# Tuning a nanobody against a DegP-like PDZ domain

The surface this nanobody covers combines one side of a helix, several strands and neighboring loops, with leucine and isoleucine side chains set among glycines and polar groups. It belongs to the PDZ domain of the probable periplasmic serine endoprotease DegP-like from Chlamydia pneumoniae.

Target sequence: EDGMSALQRVGIRVQNLTPETAKKLGIAPETKGILIISVEPGSVAASSGIAPGQLILAVNRQKVSSIEDLNRTLKDSNNENILLMVSQG

Starting nanobody: QLQLVESGGGLVQAGGSLRLSCTASGRSLAMGWFRQGPGKEREFVARIAWVTGSTYYADSVKGRFTISRDNAKNTLYLQMNSLKSEDTAVYYCAADDTLRLDDPDSYSSWGKGTRVTVSS

Co-folded model of the target and the binder:
């Protein structure tokens, strides 16, 4: 199961943060990260207070800066639990 | 998916002001206003990135319109000053989770609209 599918299971859709998108959101263009673009109402993520516009900073205590990092992290772990560290905004 | 409800439209004389409001059922990456005048296609007016407050305006409204939001109320505003007859339109609130600039096809949620009529 790739990282985007694992996040979708908990109600999160993501994209890599691009310099263009960072600029549109008013974030420094050099910022790297995984941008949360939507959160399914009623999902586990929504109940945990996760919202669009936050950045995923770490998954299972491992720092991530791209969807490729996320996929690598989740491929090497037991996928029963996903611990997310997100930016506050 | 987001429910968006506009209010504040009405009849106003040229040179006057109106403030539109849009209450949202939740948050998105960005929200904006579009308008459709009689016999015209829907056109972009203004957008705001919800998290940072960064704004962008169509050239036709710069200096006259101001977009803003109230995070606590999940409410988007459009303050319209120095209104002209060409501002007559139905104004729509929209929510965008893809952050395409002024393309209406990128907005995923839309309100029903509020009518603004500017008389001479």
């Amino acid at each position: 199961e790739d990282g985007m599918s694992a996040l979708q299971r908990v109600g999160i859709r993501v994209q890599n943060l691009t310099p263009e998108t960072a600029k549109k959101l008013g974030i420094a263009p050099e910022t790297k990260g995984i941008l949360i673009i939507s959160v399914e109402p009623g999902s586990v993520a929504a109940s945990s207070g996760i919202a669009p516009g936050q950045l995923i900073l770490a998954v299972n205590r491992q720092k991530v800066s791209s969807i490729e990092d996320l996929n690598r992290t989740l491929k090497d772990s037991n996928n029963e639990n996903i611990l997310l560290m997100v930016s506050q905004g | 998916q987001l429910q968006l409800v506009e209010s504040g439209g009405g009849l106003v004389q040229a040179g006057g002001s109106l403030r539109l409001s849009c209450t949202a059922s939740g948050r998105s990456l960005a929200m904006g206003w579009f308008r459709q005048g009689p016999g015209k296609e829907r056109e972009f007016v203004a957008r705001i990135a919800w998290v940072t407050g960064s704004t962008y305006y169509a050239d036709s409204v710069k200096g006259r319109f101001t977009i803003s939001r109230d995070n606590a109320k999940n409410t988007l505003y459009l303050q319209m000053n120095s209104l002209k007859s060409e501002d007559t339109a139905v104004y729509y609130c929209a929510a965008d989770d893809t952050l395409r600039l002024d393309d209406p096809d990128s907005y995923s949620s839309w309100g029903k609209g509020t009518r603004v009529t500017v008389s001479s």

Every structure and every shift in binding here comes from computation, and none has been checked by measurement. Numbering runs sequentially along each chain, with no antibody scheme. Each mutant is made from the baseline, the best nanobody so far.

## L29T and D97L

Binder L29 rests against target I37 and P52, while binder D97 grazes target R13, I37 and S38. What if the first turns polar and the second hydrophobic?

Prediction: The calculation disfavors the pair and gives no reliable pose. Lost leucine packing may contribute, but the two effects cannot be separated.

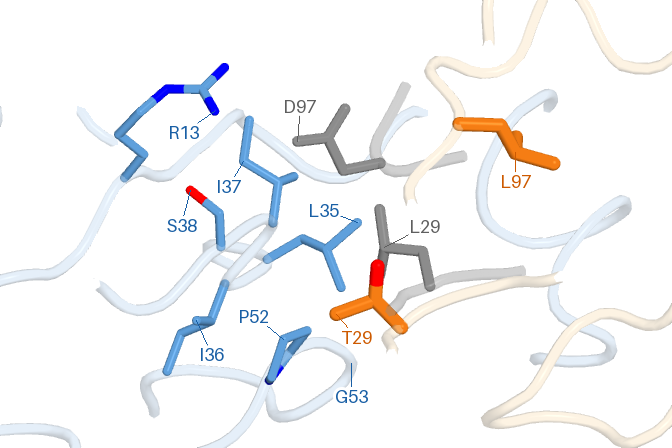
L29T and D97L overlaid on the baseline pose near target I37, S38 and P52, with old side chains gray, new ones orange and target residues blue. Dashes in these pictures mark polar contacts in a single prediction; the text follows the consensus of the predictions, so the two can differ.

## R47K

Binder R47 just reaches target K24. Can lysine stand in for it?

Prediction: The mutant is a poorer predicted binder, with an uncertain placement. The charge is unchanged, and so faint a contact does not explain the loss.

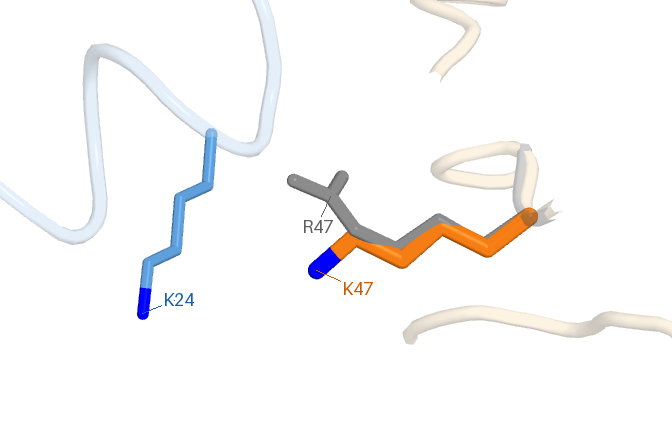
R47K overlaid on the baseline pose beside target K24.

## R100Y

Binder R100 also brushes target K24. What does an uncharged aromatic ring do here?

Prediction: R100Y is computed to be unfavorable. No dependable pose emerges, and the reason is unclear.

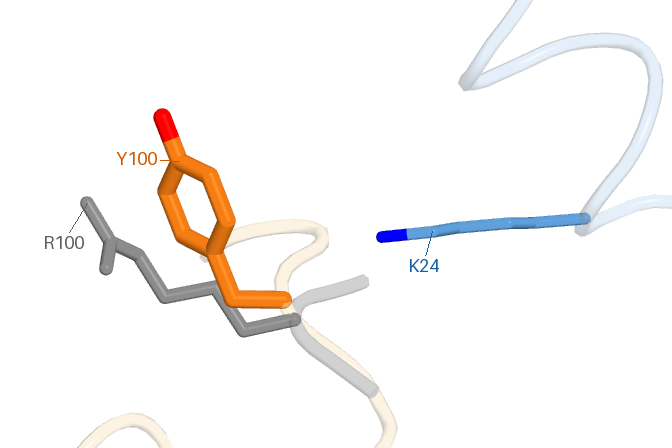
R100Y beside target K24.

## S54W and L99W

Binder S54 skims target K24, L25 and G26, and binder L99 leans on target T21. How do two tryptophans fare along this helix?

Prediction: They are disfavored, and the complex is not modelled with confidence. Crowding is plausible, though either ring could be responsible.

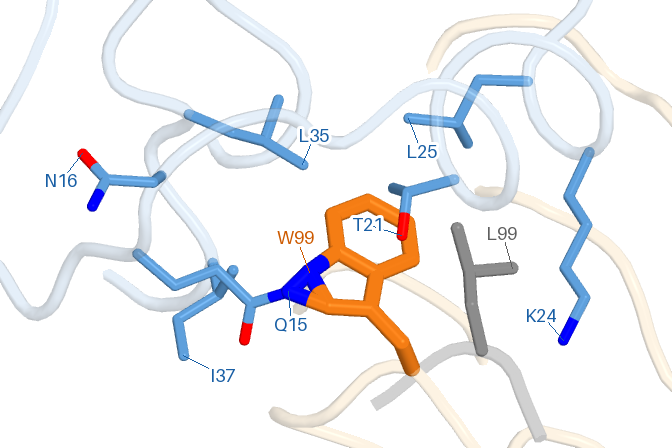
L99W among target T21, K24, L25 and I37.

## L99N

What if binder L99, against target T21, changes alone to a polar residue of similar size?

Prediction: Asparagine makes a poorer predicted binder, with no clear pose. This spot probably prefers leucine's nonpolar surface to an amide that needs hydrogen-bond partners.

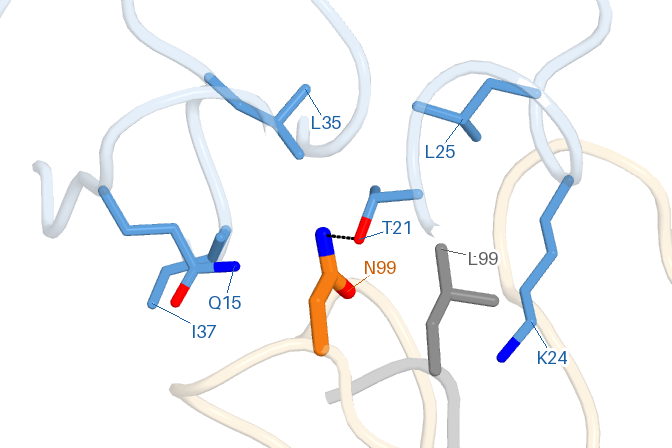
L99N near target T21, K24 and L25.

## L29F and T52L

Binder L29 meets target I37 and P52, and binder T52 hydrogen-bonds to the backbone of target L25. What happens with larger hydrophobes at both?

Prediction: The combination is computed to be unfavorable, and its geometry is uncertain. Leucine cannot make threonine's side-chain hydrogen bond, but the phenylalanine may also matter.

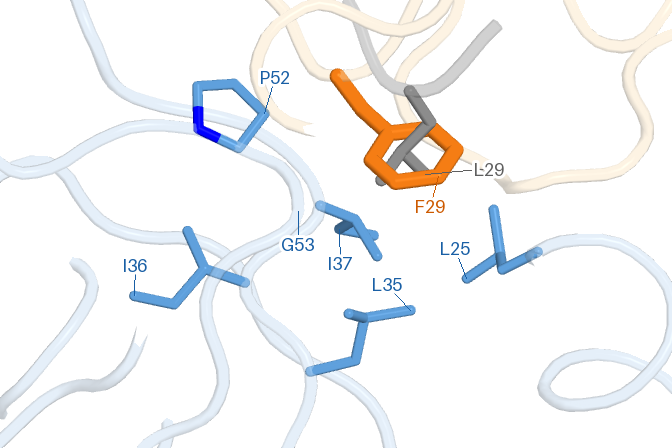
L29F near target L25, I37 and P52.

## L29D

Can aspartate take the place of binder L29 against target I37 and P52?

Prediction: The calculation disfavors it and cannot place it reliably. Burying a charge against two nonpolar residues is likely costly.

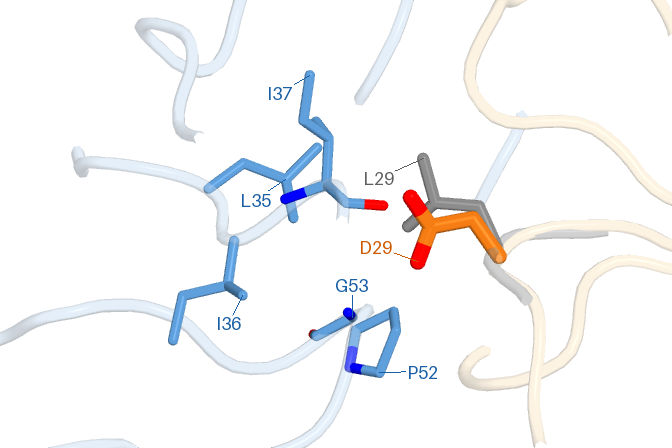
L29D overlaid on the baseline pose near target I37 and P52.

## T52Y

Binder T52 hydrogen-bonds to the target L25 backbone. What if its hydroxyl moves to the tip of an aromatic ring?

Prediction: T52Y is a better predicted binder and becomes the baseline. The ring lies against target G26, I27 and G89, and the hydroxyl bonds to target S87. Binder S54 also settles onto target L25. Glycines leave the backbone exposed, which probably suits a flat ring.

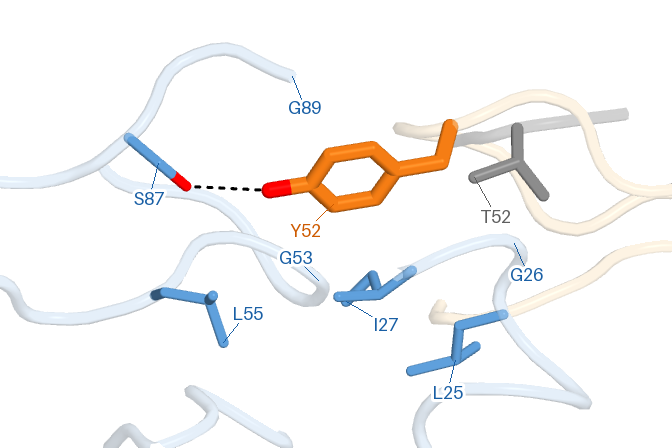
T52Y among target G26, I27, S87 and G89.

## R27Q and S28Y

Binder R27 and S28 make only glancing contact with target P52. How do glutamine and tyrosine compare?

Prediction: The pair is strongly disfavored and has no trustworthy pose. The light original contacts do not account for so large a drop.

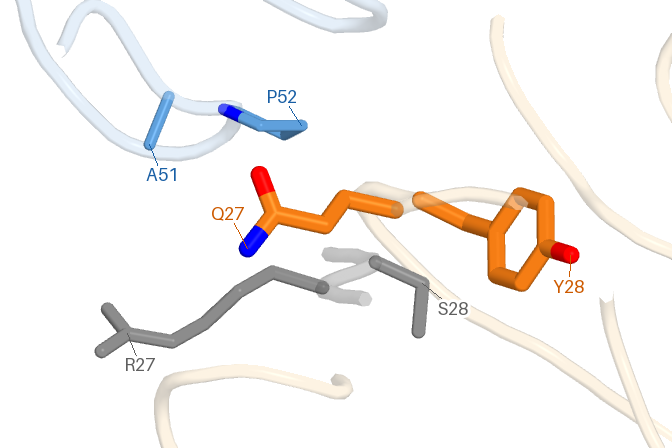
R27Q and S28Y near target A51 and P52.

## G53M

Binder G53 lies just within reach of target L25. What does adding a methionine side chain do?

Prediction: The mutant is a far poorer predicted binder, without a settled pose. The loop may need backbone angles that glycine adopts most easily.

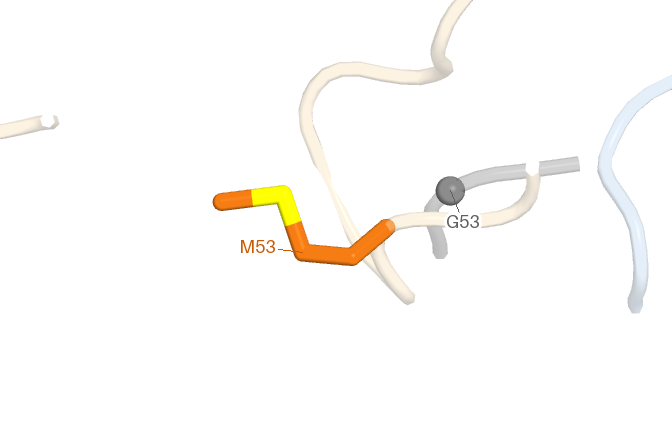
G53M, with no target residue close enough to draw.

## A49E and Y52I

Binder A49 sits on target L25, while binder Y52 covers target G26, I27 and G89 and bonds to S87. Can glutamate and isoleucine fill these roles?

Prediction: Together they are computed to be highly unfavorable, and the placement is doubtful. A charge beside leucine, the missing tyrosine, or both could be the cause.

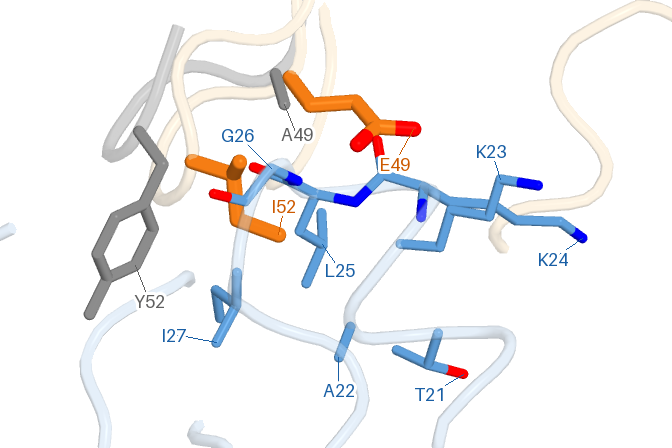
A49E and Y52I overlaid on the baseline pose near target L25, G26 and I27.

## Y52S

Binder Y52 uses its ring on the target loops and its hydroxyl on target S87. What if only a hydroxyl remains?

Prediction: Serine is disfavored, with no convincing pose. It is probably too short to span the same surface.

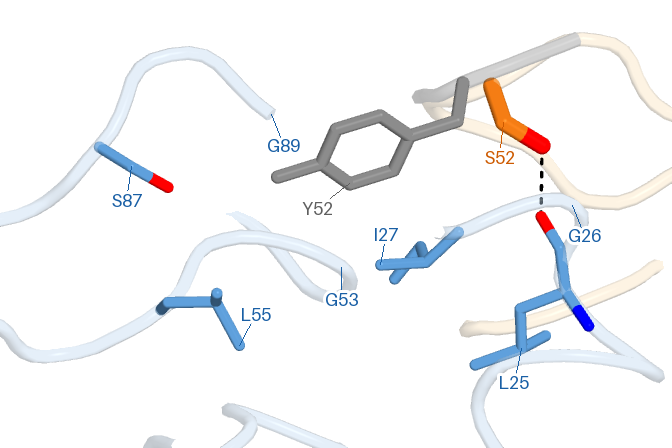
Y52S near target G26, I27, S87 and G89.

## R47T

What if binder R47, at the fringe of target K24, becomes short and neutral?

Prediction: Computed binding is about the same, and the baseline stays. T47 has no lasting target contact. Binder Y52 gains target L25, while binder S54 and L99 lose target L25 and T21, respectively. The charge seems dispensable, leaving the lysine result unexplained.

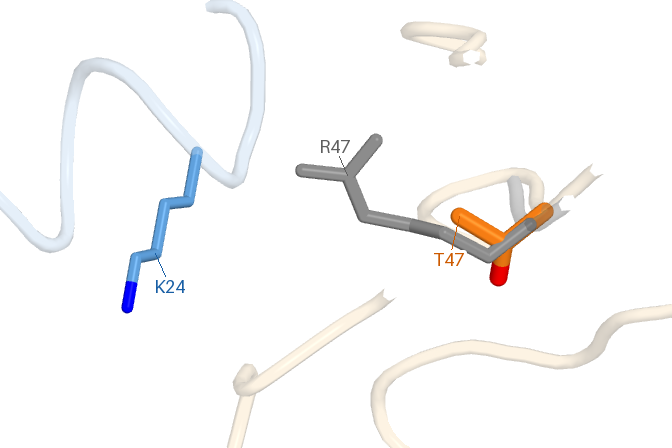
R47T beside target K24.

## S54Y

Binder S54 rests on target L25 in the baseline. How does tyrosine fare there?

Prediction: The calculation is essentially indifferent, so serine stays. Y54 touches both target L25 and G26, but the extra contact brings no evident benefit.

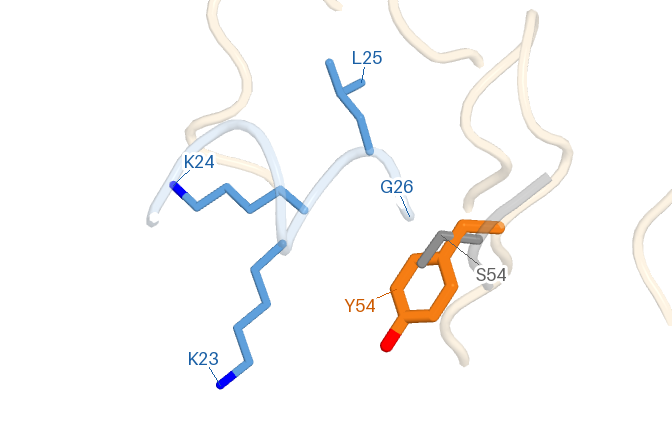
S54Y near target K24, L25 and G26.

## S54A

And if binder S54, against target L25, simply loses its hydroxyl?

Prediction: S54A is favored and joins the baseline. Alanine keeps the same contact, and a small nonpolar group may suit the target leucine better than side chains bearing a hydroxyl.

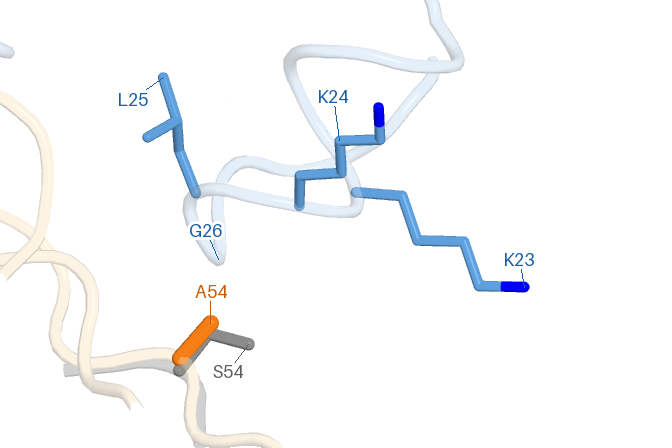
S54A near target K24, L25 and G26.

## D96T and D105N

Neither binder D96 nor D105 touches the target consistently. What comes of neutralizing both?

Prediction: The mutant is a far better predicted binder, and both mutations carry forward. Neither new residue holds a target contact. Elsewhere, binder R27 gains target A51, binder L99 gains target I37, and binder L29 trades target I37 for L25. An indirect effect on loop shape or charge is plausible, and neither mutation can be credited alone.

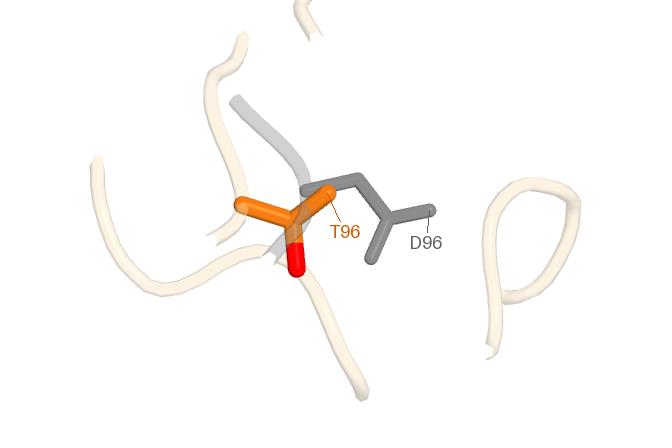
D96T, with no target residue close enough to draw.

## Y52T

Binder Y52 still engages target G26, I27, S87 and G89. What does restoring threonine do in this new background?

Prediction: The reversion is strongly disfavored. T52 touches target L25 and bonds to its backbone, and binder V51 picks up target G89. However, binder R27, L29 and A54 lose target A51, P52 and L25, respectively. Tyrosine appears to steady the wider interface.

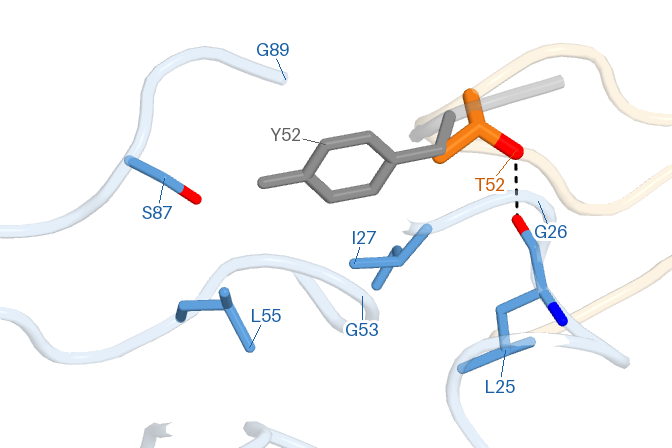
Y52T near target L25, G26, I27 and S87.

## L29F

Binder L29 now lies against target L25 and P52. What does phenylalanine do on its own?

Prediction: L29F is computed to be very unfavorable. The ring contacts target L25, L35, I37 and G53, while binder Y52 leaves target G26 for L25 and G53, bonding to the latter's backbone. Binder R27 and A49 lose target A51 and L25, respectively. The added bulk seems to push other residues out of place.

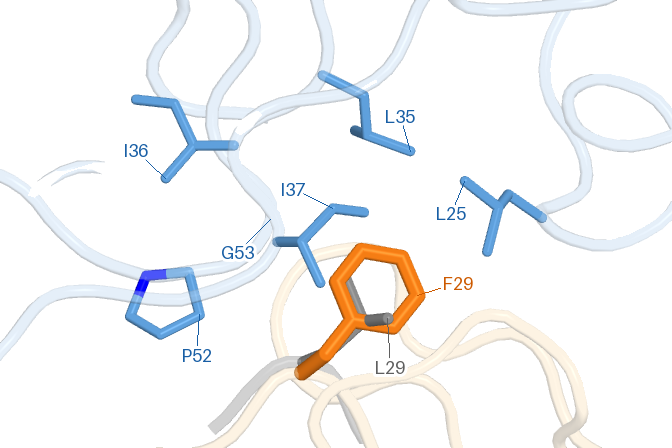
L29F among target L25, L35, I37, P52 and G53.

## V51Y

Binder V51 sits against target G53. Does tyrosine suit this position?

Prediction: V51Y is a poorer predicted binder. Y51 contacts target G53, Q54 and G89, with hydrogen bonds to Q54 and the G89 backbone. Binder L29 gains target I37, binder L99 swaps target I37 for L35, and binder R27 loses target A51. The rearrangement may cost more than the new bonds return.

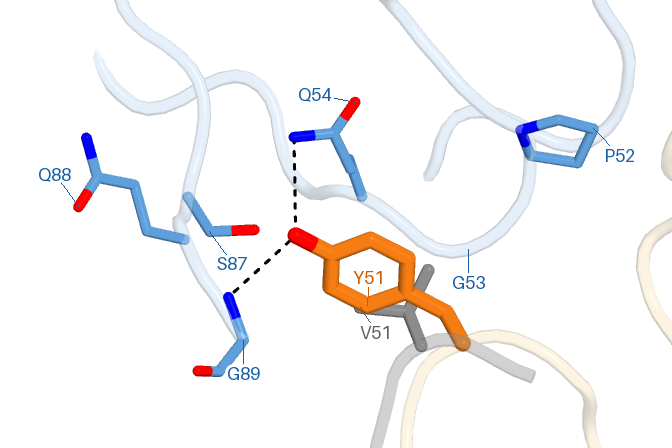
V51Y near target G53, Q54 and G89.

## The final design: T52Y, S54A, D96T and D105N

The best design carries these four mutations. It is a far better predicted binder than the starting nanobody, and its interface is modelled with confidence.

Final sequence: QLQLVESGGGLVQAGGSLRLSCTASGRSLAMGWFRQGPGKEREFVARIAWVYGATYYADSVKGRFTISRDNAKNTLYLQMNSLKSEDTAVYYCAATDTLRLDDPNSYSSWGKGTRVTVSS

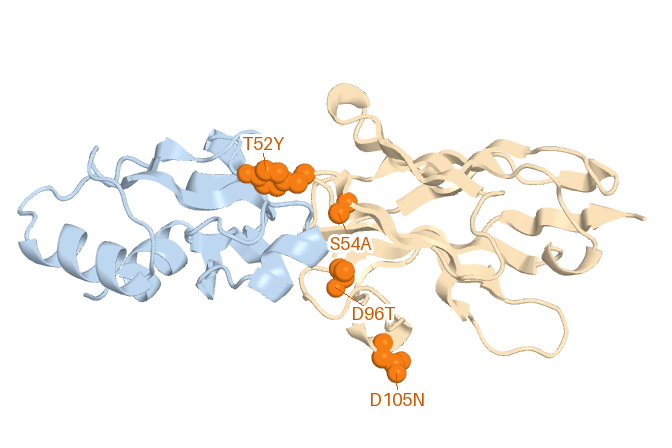
The final complex, with the target pale blue, the binder pale orange and the mutated side chains as orange spheres.

## What this target wants from a binder

The predictions favor nonpolar, non-aromatic side chains around target L25: alanines at binder 49 and 54, and leucines at 29 and 99. Binder L29 also covers target P52, while binder L99 reaches target T21 and I37 and makes a backbone hydrogen bond to target K24.

At binder 52 they favor tyrosine, with its ring on target G26, I27 and G89 and its hydroxyl on target S87. Binder R27, V51 and D97 complete the interface at target A51, G53 and S38, respectively. Glycine at binder 53 and the neutral pair T96 and N105 are also preferred, despite little direct contact.

The calculations argue against aspartate or phenylalanine at binder 29, asparagine at 99, short side chains at 52 and tyrosine at 51. A larger residue can touch more of this target and still lower predicted binding, so check what its neighbors give up.